The starting design was an antibody Fv that sat across helices and an acidic loop of a Bacillota DNA starvation/stationary phase protection protein. All structures and binding effects described here were predicted by a model, not measured in a laboratory.

Target: MSAELNKELNKQVASWSVMYAKLHNYHWYVKGPSFFTLHAKFEELYNEATLNMDELAERILTLGASPVGTLKEHLELSDVEEASNKETADQMVETVVKDFDKIMISLKKGMDEAAKDEDDMTEDILNAIYQKTEKHQWMLNAFLGDSNK

Starting design: VH: EVQLQESGPSLVKPSQTLSLTCSVTGDSITIELWSWIRKFPGNKLEYMGYIDYKGIIFYHPSLKSRISITRDTSKNQYYLQLNSVTTEDTATYYCARHLSSYWGQGTSVTVSS VL: DIVLTQSPATLSVTPGDSVSLSCRASQSVLNNLHWYQQKSHESPRLLIKYATRLVSGIPSRFSGSGSGTDFTLSINSVETEDFGMYFCQQTGSLPYTFGGGTKLEIK

Structure prediction before any mutation:
């Protein structure tokens, strides 16, 4: 496994770990007229975040390397930031949309590095995560009412 | 360079078990997803199933009652067993690494009395 | 099962022509549509992954487009080595399926 692919895979592990914690925060603290919808949606998303993190960490192990495994390492390496505890319901959704942009850029870079390594299985894993993330982002943008801006 | 080669019988009688071996060189079967695919007369391709790097297996639902895919990591080989064959199982059988140009050359299997 | 319908079944062209091959899925596969070439007595060769991503070593005259249900493989200026069968494959939903193929033949 190349150093570049290892770096991108570990950034993904870290970013999904931070997303897992952030989406729990949003699930607990979301308020307002969309509570029932967003409460359920944030739970759906953090359940997927932990599955993505685990699949990527296990792939790193399969390739003979070590995934970042402490919260300190996750915070240091993540492309996304923790919750501020100050977000409104709409700001929570906007933040997740922007976070998914950052994660998808890194997923694409990881797919390119996997292709250079002729690592078809890692490329497939990253593509699957990319597509699920893109669909969730589309739905969140539809919630905000701004699919064309 | 990654190479795959199918081996097994070219003729199998109806109701018997078809057993094929895929021998892989230049790559470890423990780090990729490995498929069995067959091509019927008339150029119809069917994805039969796979075994992935974790050892997780998928079988095409139409074959699930009679198909088995296994591996031997010490030999870097994976296997197809298809039970209770009929003449409709006559095809060229390929082993392949998923989503790649790394396919075996194919082995023609005829099911006939 | 997702059905992939390829059209035309046969396409007769002269070397130097530019051509487009169609693959239509019975339901959305997102970008999980791939193109293979298979010449007589050879195993399939992967040309395009994920609808648009050209595989390393494949000539740049090949390109893919589309998403969802409608996909196109384009060959700009067909060469004599390009004649043969072309298959699309979807990996968006299990079981994975192939199209019926398009035969590209010399006119």
């Amino acid at each position: 496994m190349s150093a570049e692919l290892n770096k991108e895979l570990n950034k993904q592990v870290a970013s999904w770990s931070v997303m897992y914690a952030k989406l729990h925060n949003y699930h607990w603290y979301v308020k307002g007229p969309s509570f029932f919808t967003l409460h359920a949606k944030f739970e759906e998303l953090y359940n997927e975040a932990t599955l993505n993190m685990d699949e990527l960490a296990e792939r790193i192990l399969t390739l003979g390397a070590s995934p970042v495994g402490t919260l300190k390492e996750h915070l240091e390496l993540s492309d996304v930031e923790e919750a501020s505890n100050k977000e409104t319901a709409d700001q929570m959704v906007e933040t997740v949309v922007k976070d998914f942009d950052k994660i998808m850029i890194s997923l694409k870079k990881g797919m390119d590095e996997a292709a250079k390594d002729e690592d078809d299985m890692t490329e497939d894993i990253l593509n699957a995560i990319y597509q699920k993330t893109e669909k969730h982002q589309w739905m969140l943008n539809a919630f905000l009412g701004d699919s064309n801006k | 360079e990654v190479q795959l080669q199918e081996s097994g019988p070219s003729l199998v009688k109806p109701s018997q078990t078809l057993s094929l071996t895929c021998s892989v060189t230049g790559d470890s079967i423990t780090i990729e997803l490995w498929s069995w695919i067959r091509k019927f007369p008339g150029n119809k391709l069917e994805y039969m199933g796979y075994i992935d790097y974790k050892g997780i297996i998928f079988y095409h639902p139409s074959l699930k009652s009679r198909i088995s895919i296994t591996r031997d990591t010490s030999k870097n080989q994976y296997y197809l067993q298809l039970n209770s064959v009929t003449t409709e199982d006559t095809a060229t059988y390929y082993c392949a690494r998923h989503l790649s140009s790394y396919w075996g050359q194919g082995t023609s299997v005829t099911v006939s009395s | 099962d997702i059905v992939l319908t390829q059209s035309p079944a046969t396409l007769s062209v002269t070397p130097g022509d530019s051509v487009s091959l169609s693959c239509r899925a019975s339901q959305s596969v997102l970008n999980n549509l791939h193109w293979y070439q298979q010449k007589s007595h050879e195993s399939p060769r992967l040309l395009i992954k994920y609808a648009t991503r050209l595989v390393s070593g494949i000539p740049s005259r090949f390109s893919g487009s589309g998403s969802g249900t409608d996909f196109t493989l384009s060959i700009n200026s067909v060469e004599t080595e390009d004649f043969g069968m072309y298959f699309c494959q979807q990996t968006g939903s299990l079981p994975y399926t192939f199209g019926g193929g398009t035969k590209l033949e010399i006119k």

Numbering ran sequentially along each chain rather than by an antibody scheme. Binder residues are marked heavy or light, and unmarked residues are the target's.

Heavy L33 and heavy Y53 lay against M121, while heavy K54 paired with E58. Heavy R97, light K49 and light R53 formed salt bridges across the acidic patch of D112, D120 and E123. Light Y50 rested on E123 and N127 and hydrogen-bonded to D124, while light N31 and light N32 bonded to N127 and Q131.

The first candidate combined heavy I31->K, light L30->A and light R53->K, and predicted binding was stronger. Heavy K31 kept the backbone hydrogen bond to R59, while light A30 only grazed Q131 and light N32 lost its bond there. Light K53 retained both salt bridges, giving up the arginine's contact with M111 and its proximity to positively charged K108. Less repulsion may have contributed, though no substitution was isolated. This became the incumbent.

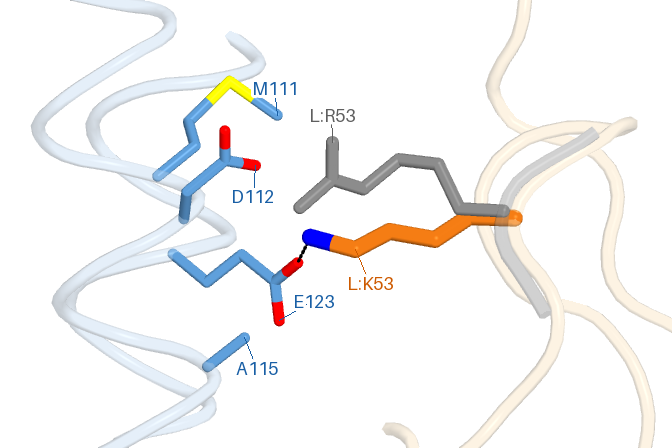
Light R53->K, with the old side chain gray, the new one orange, and target M111, D112, A115 and E123 blue. Throughout, dashed lines are the polar contacts of just the one model drawn; the text follows the consensus of the predictions, so the two can differ.

Light A30->Y with light K53->L was expected to hurt badly. The model could not place the binder reliably. Leucine cannot replace the lysine's salt bridges to D112 and E123, a plausible cause, although the tyrosine near Q131 may also have mattered.

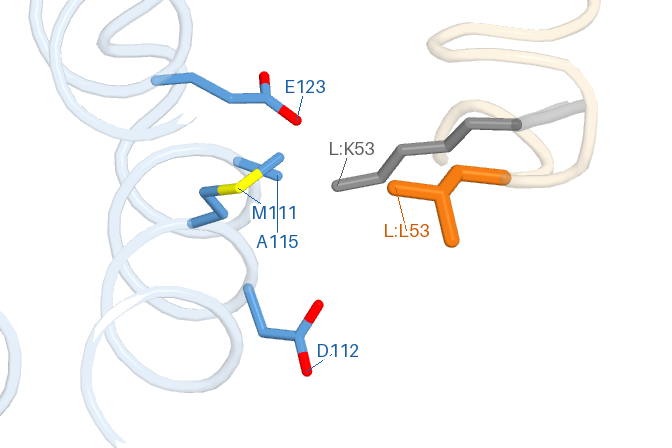
Light K53->L beside target M111, D112, A115 and E123.

Heavy E32->H with light K53->R was predicted to be neutral, so the incumbent stayed. Histidine removed a negative charge near D119 but lost the hydrogen bond to the M121 backbone. Arginine kept both salt bridges, leaned on M111 and bonded to its backbone. Gains and losses may have cancelled.

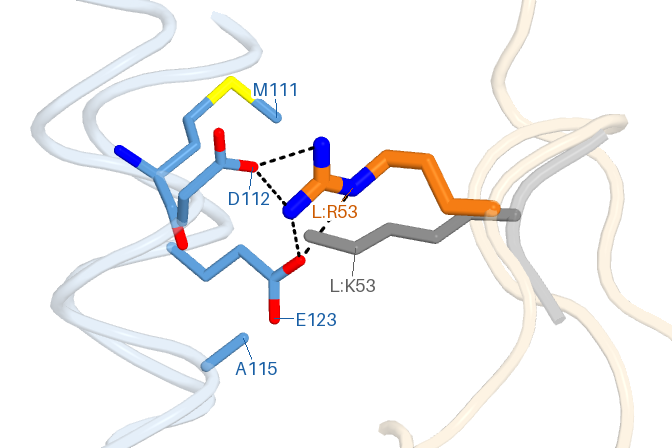
Light K53->R with target M111, D112, A115 and E123.

With heavy L33->V, light N31->L and light N32->Q, predicted binding was much weaker, and no dependable pose emerged. Both asparagines had hydrogen-bonded to N127; a leucine side chain cannot do so, and glutamine holds its amide farther out. The shorter valine might also have reached M121 less well.

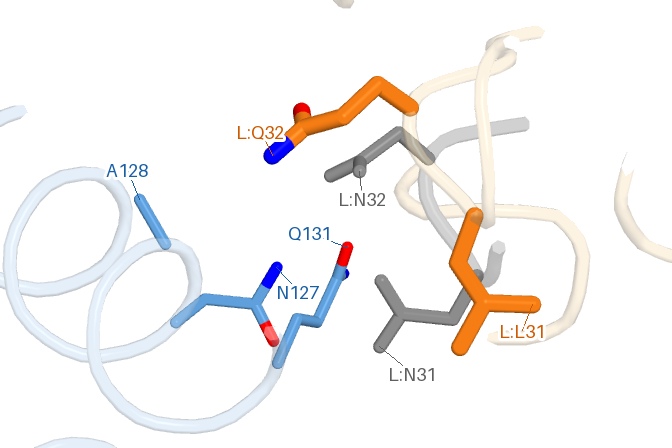
Light N32->Q and light N31->L near target N127, A128 and Q131.

Heavy Y53->L, heavy L99->F and light Y50->W together were predicted to be strongly deleterious. Heavy Y53 had nestled against R59, T62, M121 and I125, a surface the leucine only skimmed, and heavy F99 found no stable partner. Tryptophan preserved the packing of light Y50 but not its hydrogen bond to D124. A regained bond from light N32 to Q131 apparently could not compensate.

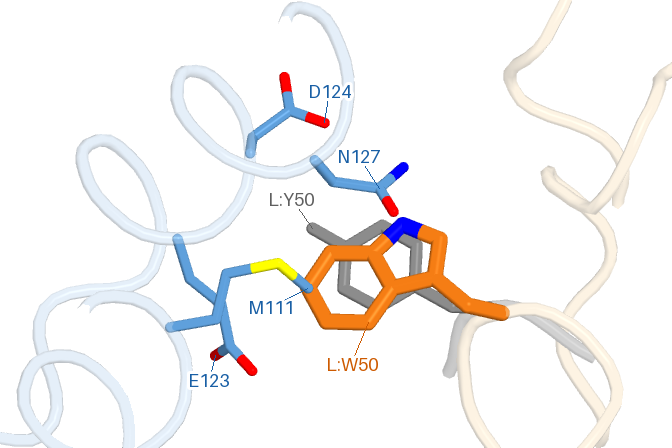
Light Y50->W among target M111, E123, D124 and N127.

A candidate carrying light N32->Y, light Y50->F and light K53->A was expected to hurt greatly. Light Y32 traded the bond to N127 for contacts with A128 and Q131. Phenylalanine lacked the hydroxyl for bonding to D124, alanine gave up both salt bridges, and heavy R97 lost its bond to the E118 backbone. Added packing seemed a poor exchange for these polar interactions.

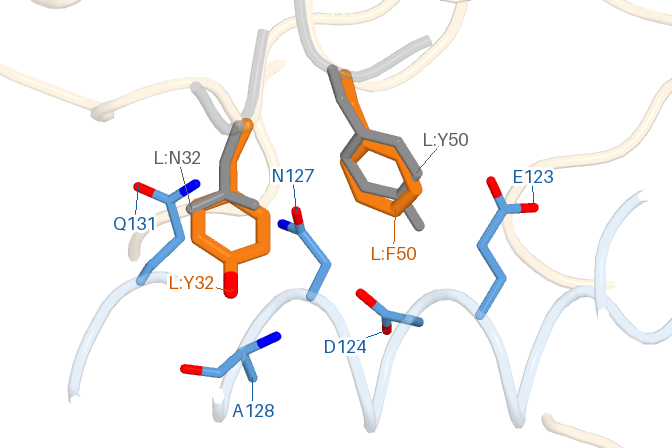
Light Y50->F and light N32->Y with target E123, D124, N127, A128 and Q131.

Heavy R97->F, light N32->Y and light K49->T made predicted binding far weaker and left the binder's position uncertain. Heavy R97 and light K49 had both paired with D120, the lysine also with E123. Removing two positive charges from such an acidic site was probably costly, though the change at light 32 could have contributed.

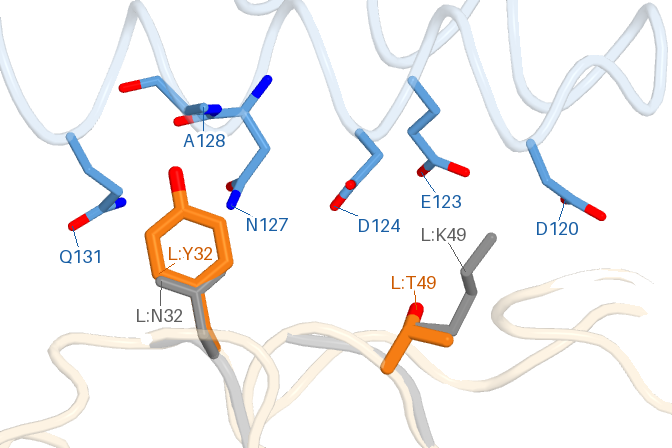
Light N32->Y and light K49->T, laid onto the earlier design's pose, near target D120, E123, N127 and Q131.

Heavy E32->Q with light A30->L was expected to help. Glutamate had held a negative charge close to D119; the similarly sized, neutral glutamine hydrogen-bonded to that residue and kept the bond to the M121 backbone. The restored light L30 again lay against Q131. Either change or both could explain the gain, and the pair was carried forward in the new incumbent.

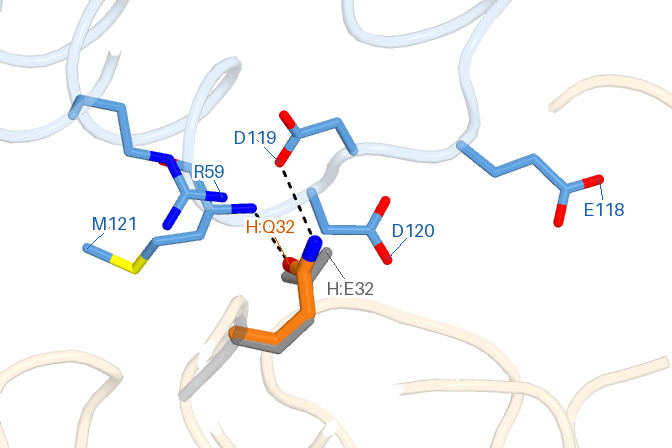
Heavy E32->Q beside target R59, E118, D119, D120 and M121.

Heavy L99->V and light L30->W left predicted binding about the same and were not kept. Valine lost the leucine's contact with D124, whereas tryptophan covered Y130 and Q131 and hydrogen-bonded to E134. Light N32 gained a bond to Q131, but light N31 stopped resting on it and light Y50 lost its bond to the D124 backbone. The exchange appeared to be even.

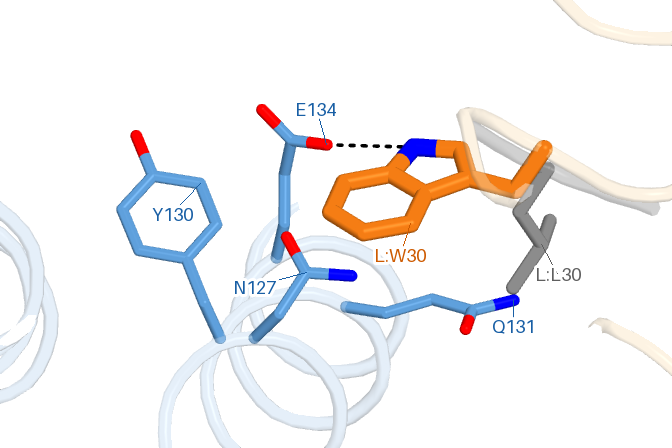
Light L30->W near target N127, Y130, Q131 and E134.

Pairing heavy S100->F with light Y50->T was predicted to be highly deleterious. Phenylalanine made no lasting contact, and the small threonine only brushed N127, abandoning the tyrosine's hold on E123 and D124. Light K49 also lost its salt bridge to D120. New contacts between heavy H98 and D124 seemingly did not make up the difference.

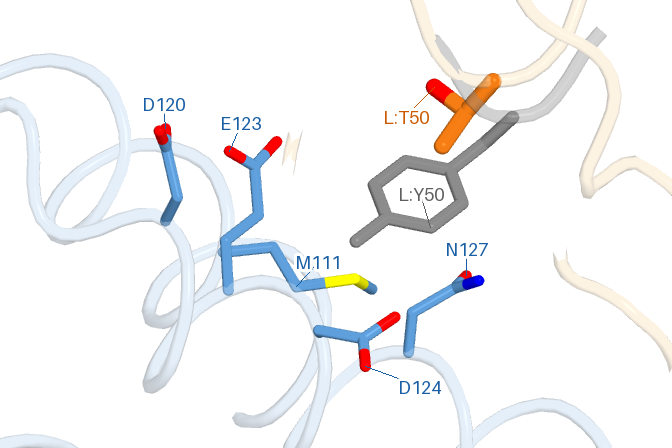
Light Y50->T with target D120, E123, D124 and N127.

Predicted binding was much weaker after heavy L33->I, heavy H98->N and light Y50->P, with no trustworthy placement of the binder. Proline offers neither the aromatic face nor the hydroxyl that had engaged E123, D124 and N127, and it may have distorted the loop. The part played by the heavy substitutions could not be separated.

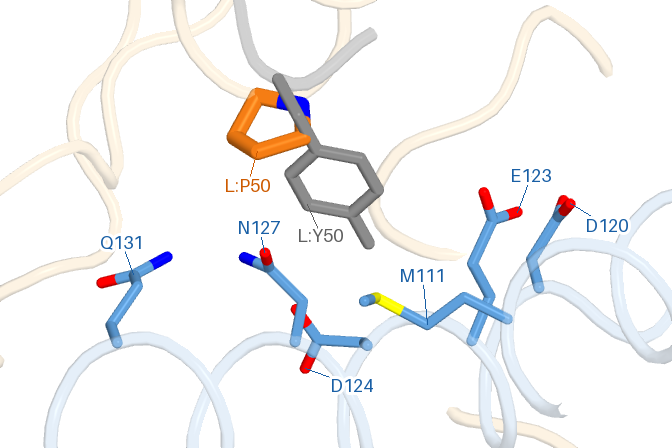
Light Y50->P among target D120, E123, D124 and N127.

Heavy Q32->G with light K53->R was expected to hurt. Glycine lost the hydrogen bonds to D119 and the M121 backbone, and heavy L99 came away from D124. Arginine kept the salt bridges and engaged M111, but sat near the like charge of K108. Since it had also appeared in a neutral candidate, glycine was the likelier cause, though not a proven one.

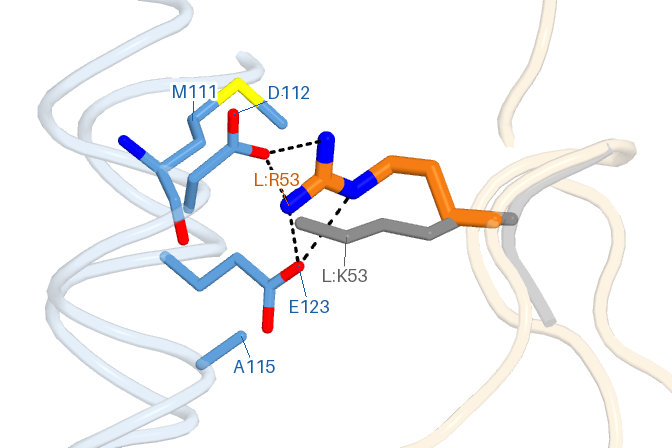
Light K53->R shown against target M111, D112, A115 and E123.

Heavy K31->N, heavy Y53->S and heavy K54->N were predicted to be severely deleterious, and the complex could not be modelled with confidence. Serine removed the ring that had covered R59, T62, M121 and I125, and heavy N54 lacked the charge to pair with E58. Heavy 31 had bonded through the backbone, so its side chain probably mattered less.

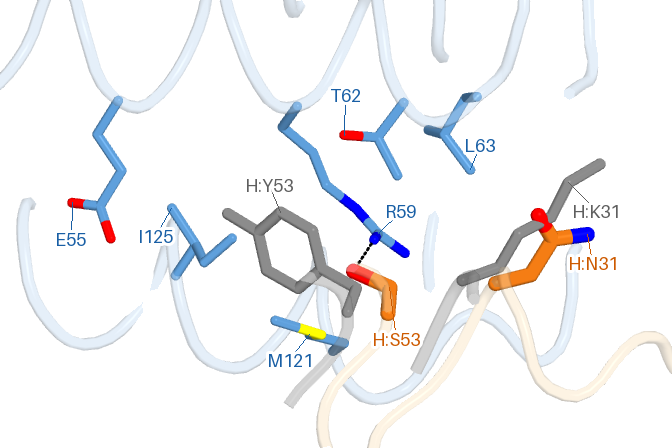
Heavy Y53->S and heavy K31->N near target R59, T62, M121 and I125.

For heavy S100->R, heavy Y102->H and light Y50->R, predicted binding was far weaker. Heavy R100 found no consistent partner, and heavy H102 lost the hydrogen bond to E118. Light R50 formed a salt bridge with E123 but dropped the bonds to D124, while light K49 parted from D120 and light N31 shifted its bond from N127 to Q131. Extra positive charge thus seemed insufficient, even on an acidic surface.

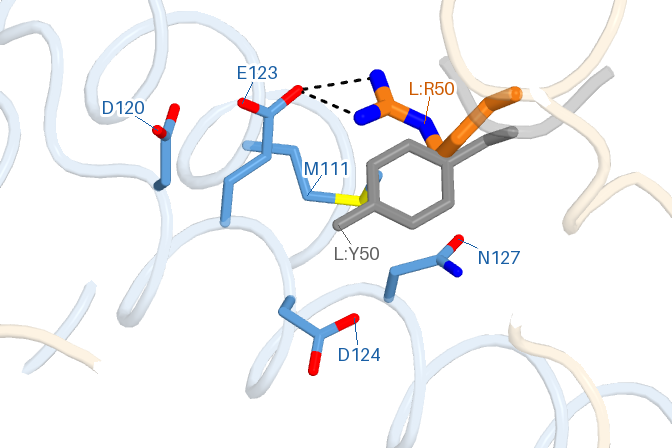
Light Y50->R beside target D120, E123, D124 and N127.

Heavy L33->Y with light L30->Q was expected to hurt substantially. Tyrosine still lay against M121, while glutamine scarcely reached Q131. Heavy L99 lost its packing against D124, and light Y50 its bond to that residue's backbone. These modest changes did not fully explain so large a drop.

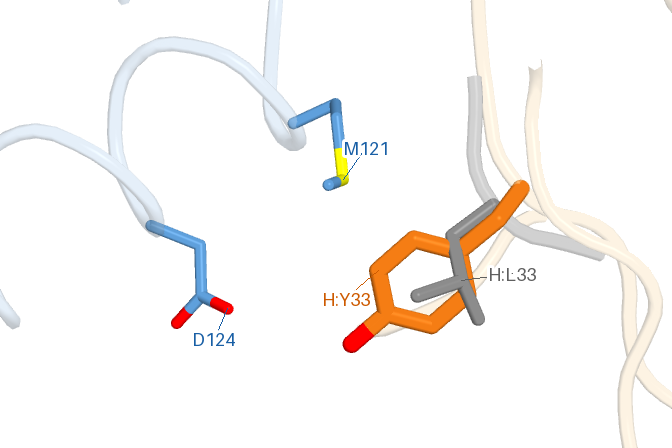
Heavy L33->Y with target M121 and D124.

The combination of heavy Y53->E, heavy K54->L and light Y50->R was predicted to be strongly deleterious and yielded no reliable pose. It removed two well-seated tyrosines and the lysine that had paired with E58. A glutamate near E55 and E58 may have added repulsion.

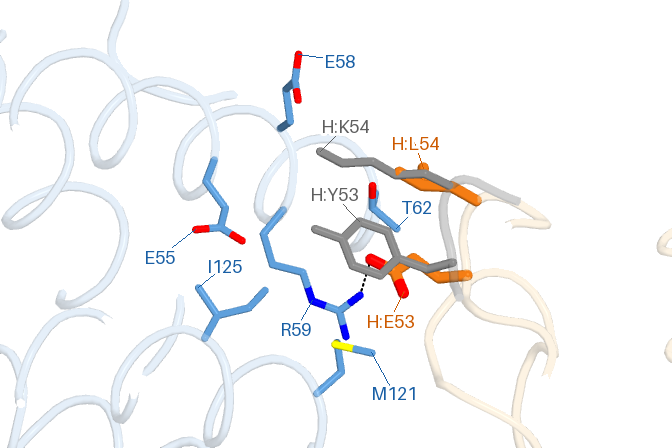
Heavy Y53->E and heavy K54->L near target E55, E58, R59, T62 and M121.

Heavy L33->I, heavy Y53->R and light N31->G gave much weaker predicted binding, and the binder's placement was unresolved. Arginine would have brought a positive charge toward R59, isoleucine may have fitted M121 differently, and glycine had no side chain to offer N127 or Q131.

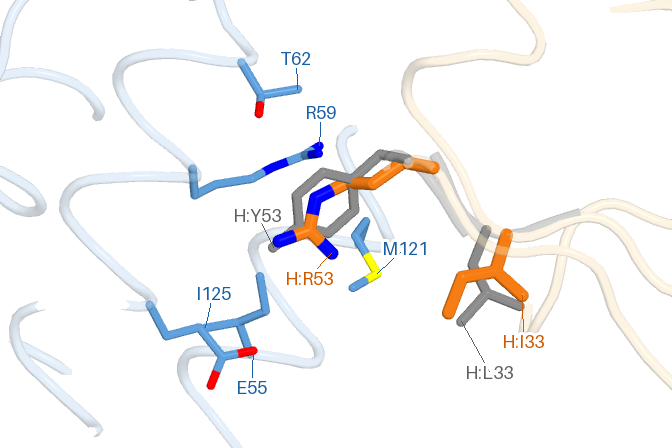
Heavy Y53->R and heavy L33->I with target E55, R59, T62, M121 and I125.

The best design overall was the incumbent carrying heavy I31->K, heavy E32->Q and light R53->K, with light 30 back at its original leucine. Its interface was modelled confidently, and its predicted binding was far stronger than that of the starting design.

Final design: VH: EVQLQESGPSLVKPSQTLSLTCSVTGDSITKQLWSWIRKFPGNKLEYMGYIDYKGIIFYHPSLKSRISITRDTSKNQYYLQLNSVTTEDTATYYCARHLSSYWGQGTSVTVSS VL: DIVLTQSPATLSVTPGDSVSLSCRASQSVLNNLHWYQQKSHESPRLLIKYATKLVSGIPSRFSGSGSGTDFTLSINSVETEDFGMYFCQQTGSLPYTFGGGTKLEIK

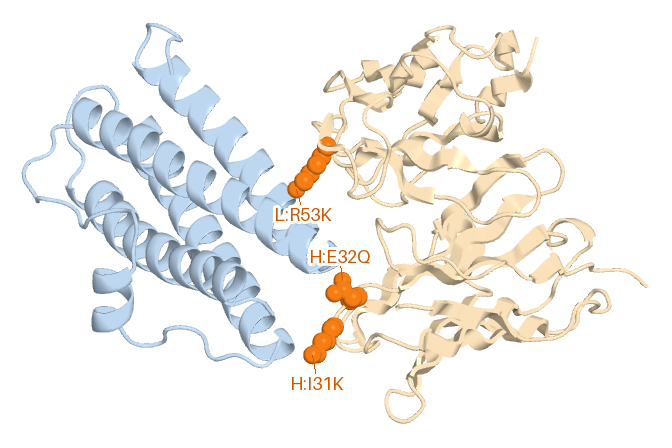
The whole final complex, with the target pale blue, the binder pale orange, and side chains that differ from the start as orange spheres.

The predictions favored positive charges with specific acidic partners: heavy K54 for E58, heavy R97 and light K49 for D120, and light K53 for D112 and E123. They favored neutral amides at heavy 32, beside D119, and at light 31 and light 32, facing N127. Tyrosines at heavy 53 and light 50 appeared central, the former covering the surface around M121 and the latter combining ring packing with hydrogen bonds to D124. Leucines at heavy 33, heavy 99 and light 30 completed the fit.

Because substitutions always came in groups, these preferences were inferences. The predictions argued against replacing either of those tyrosines or heavy L33, removing salt-bridging charges, setting an acid beside D119, or trading established hydrogen bonds for bulk or extra charge.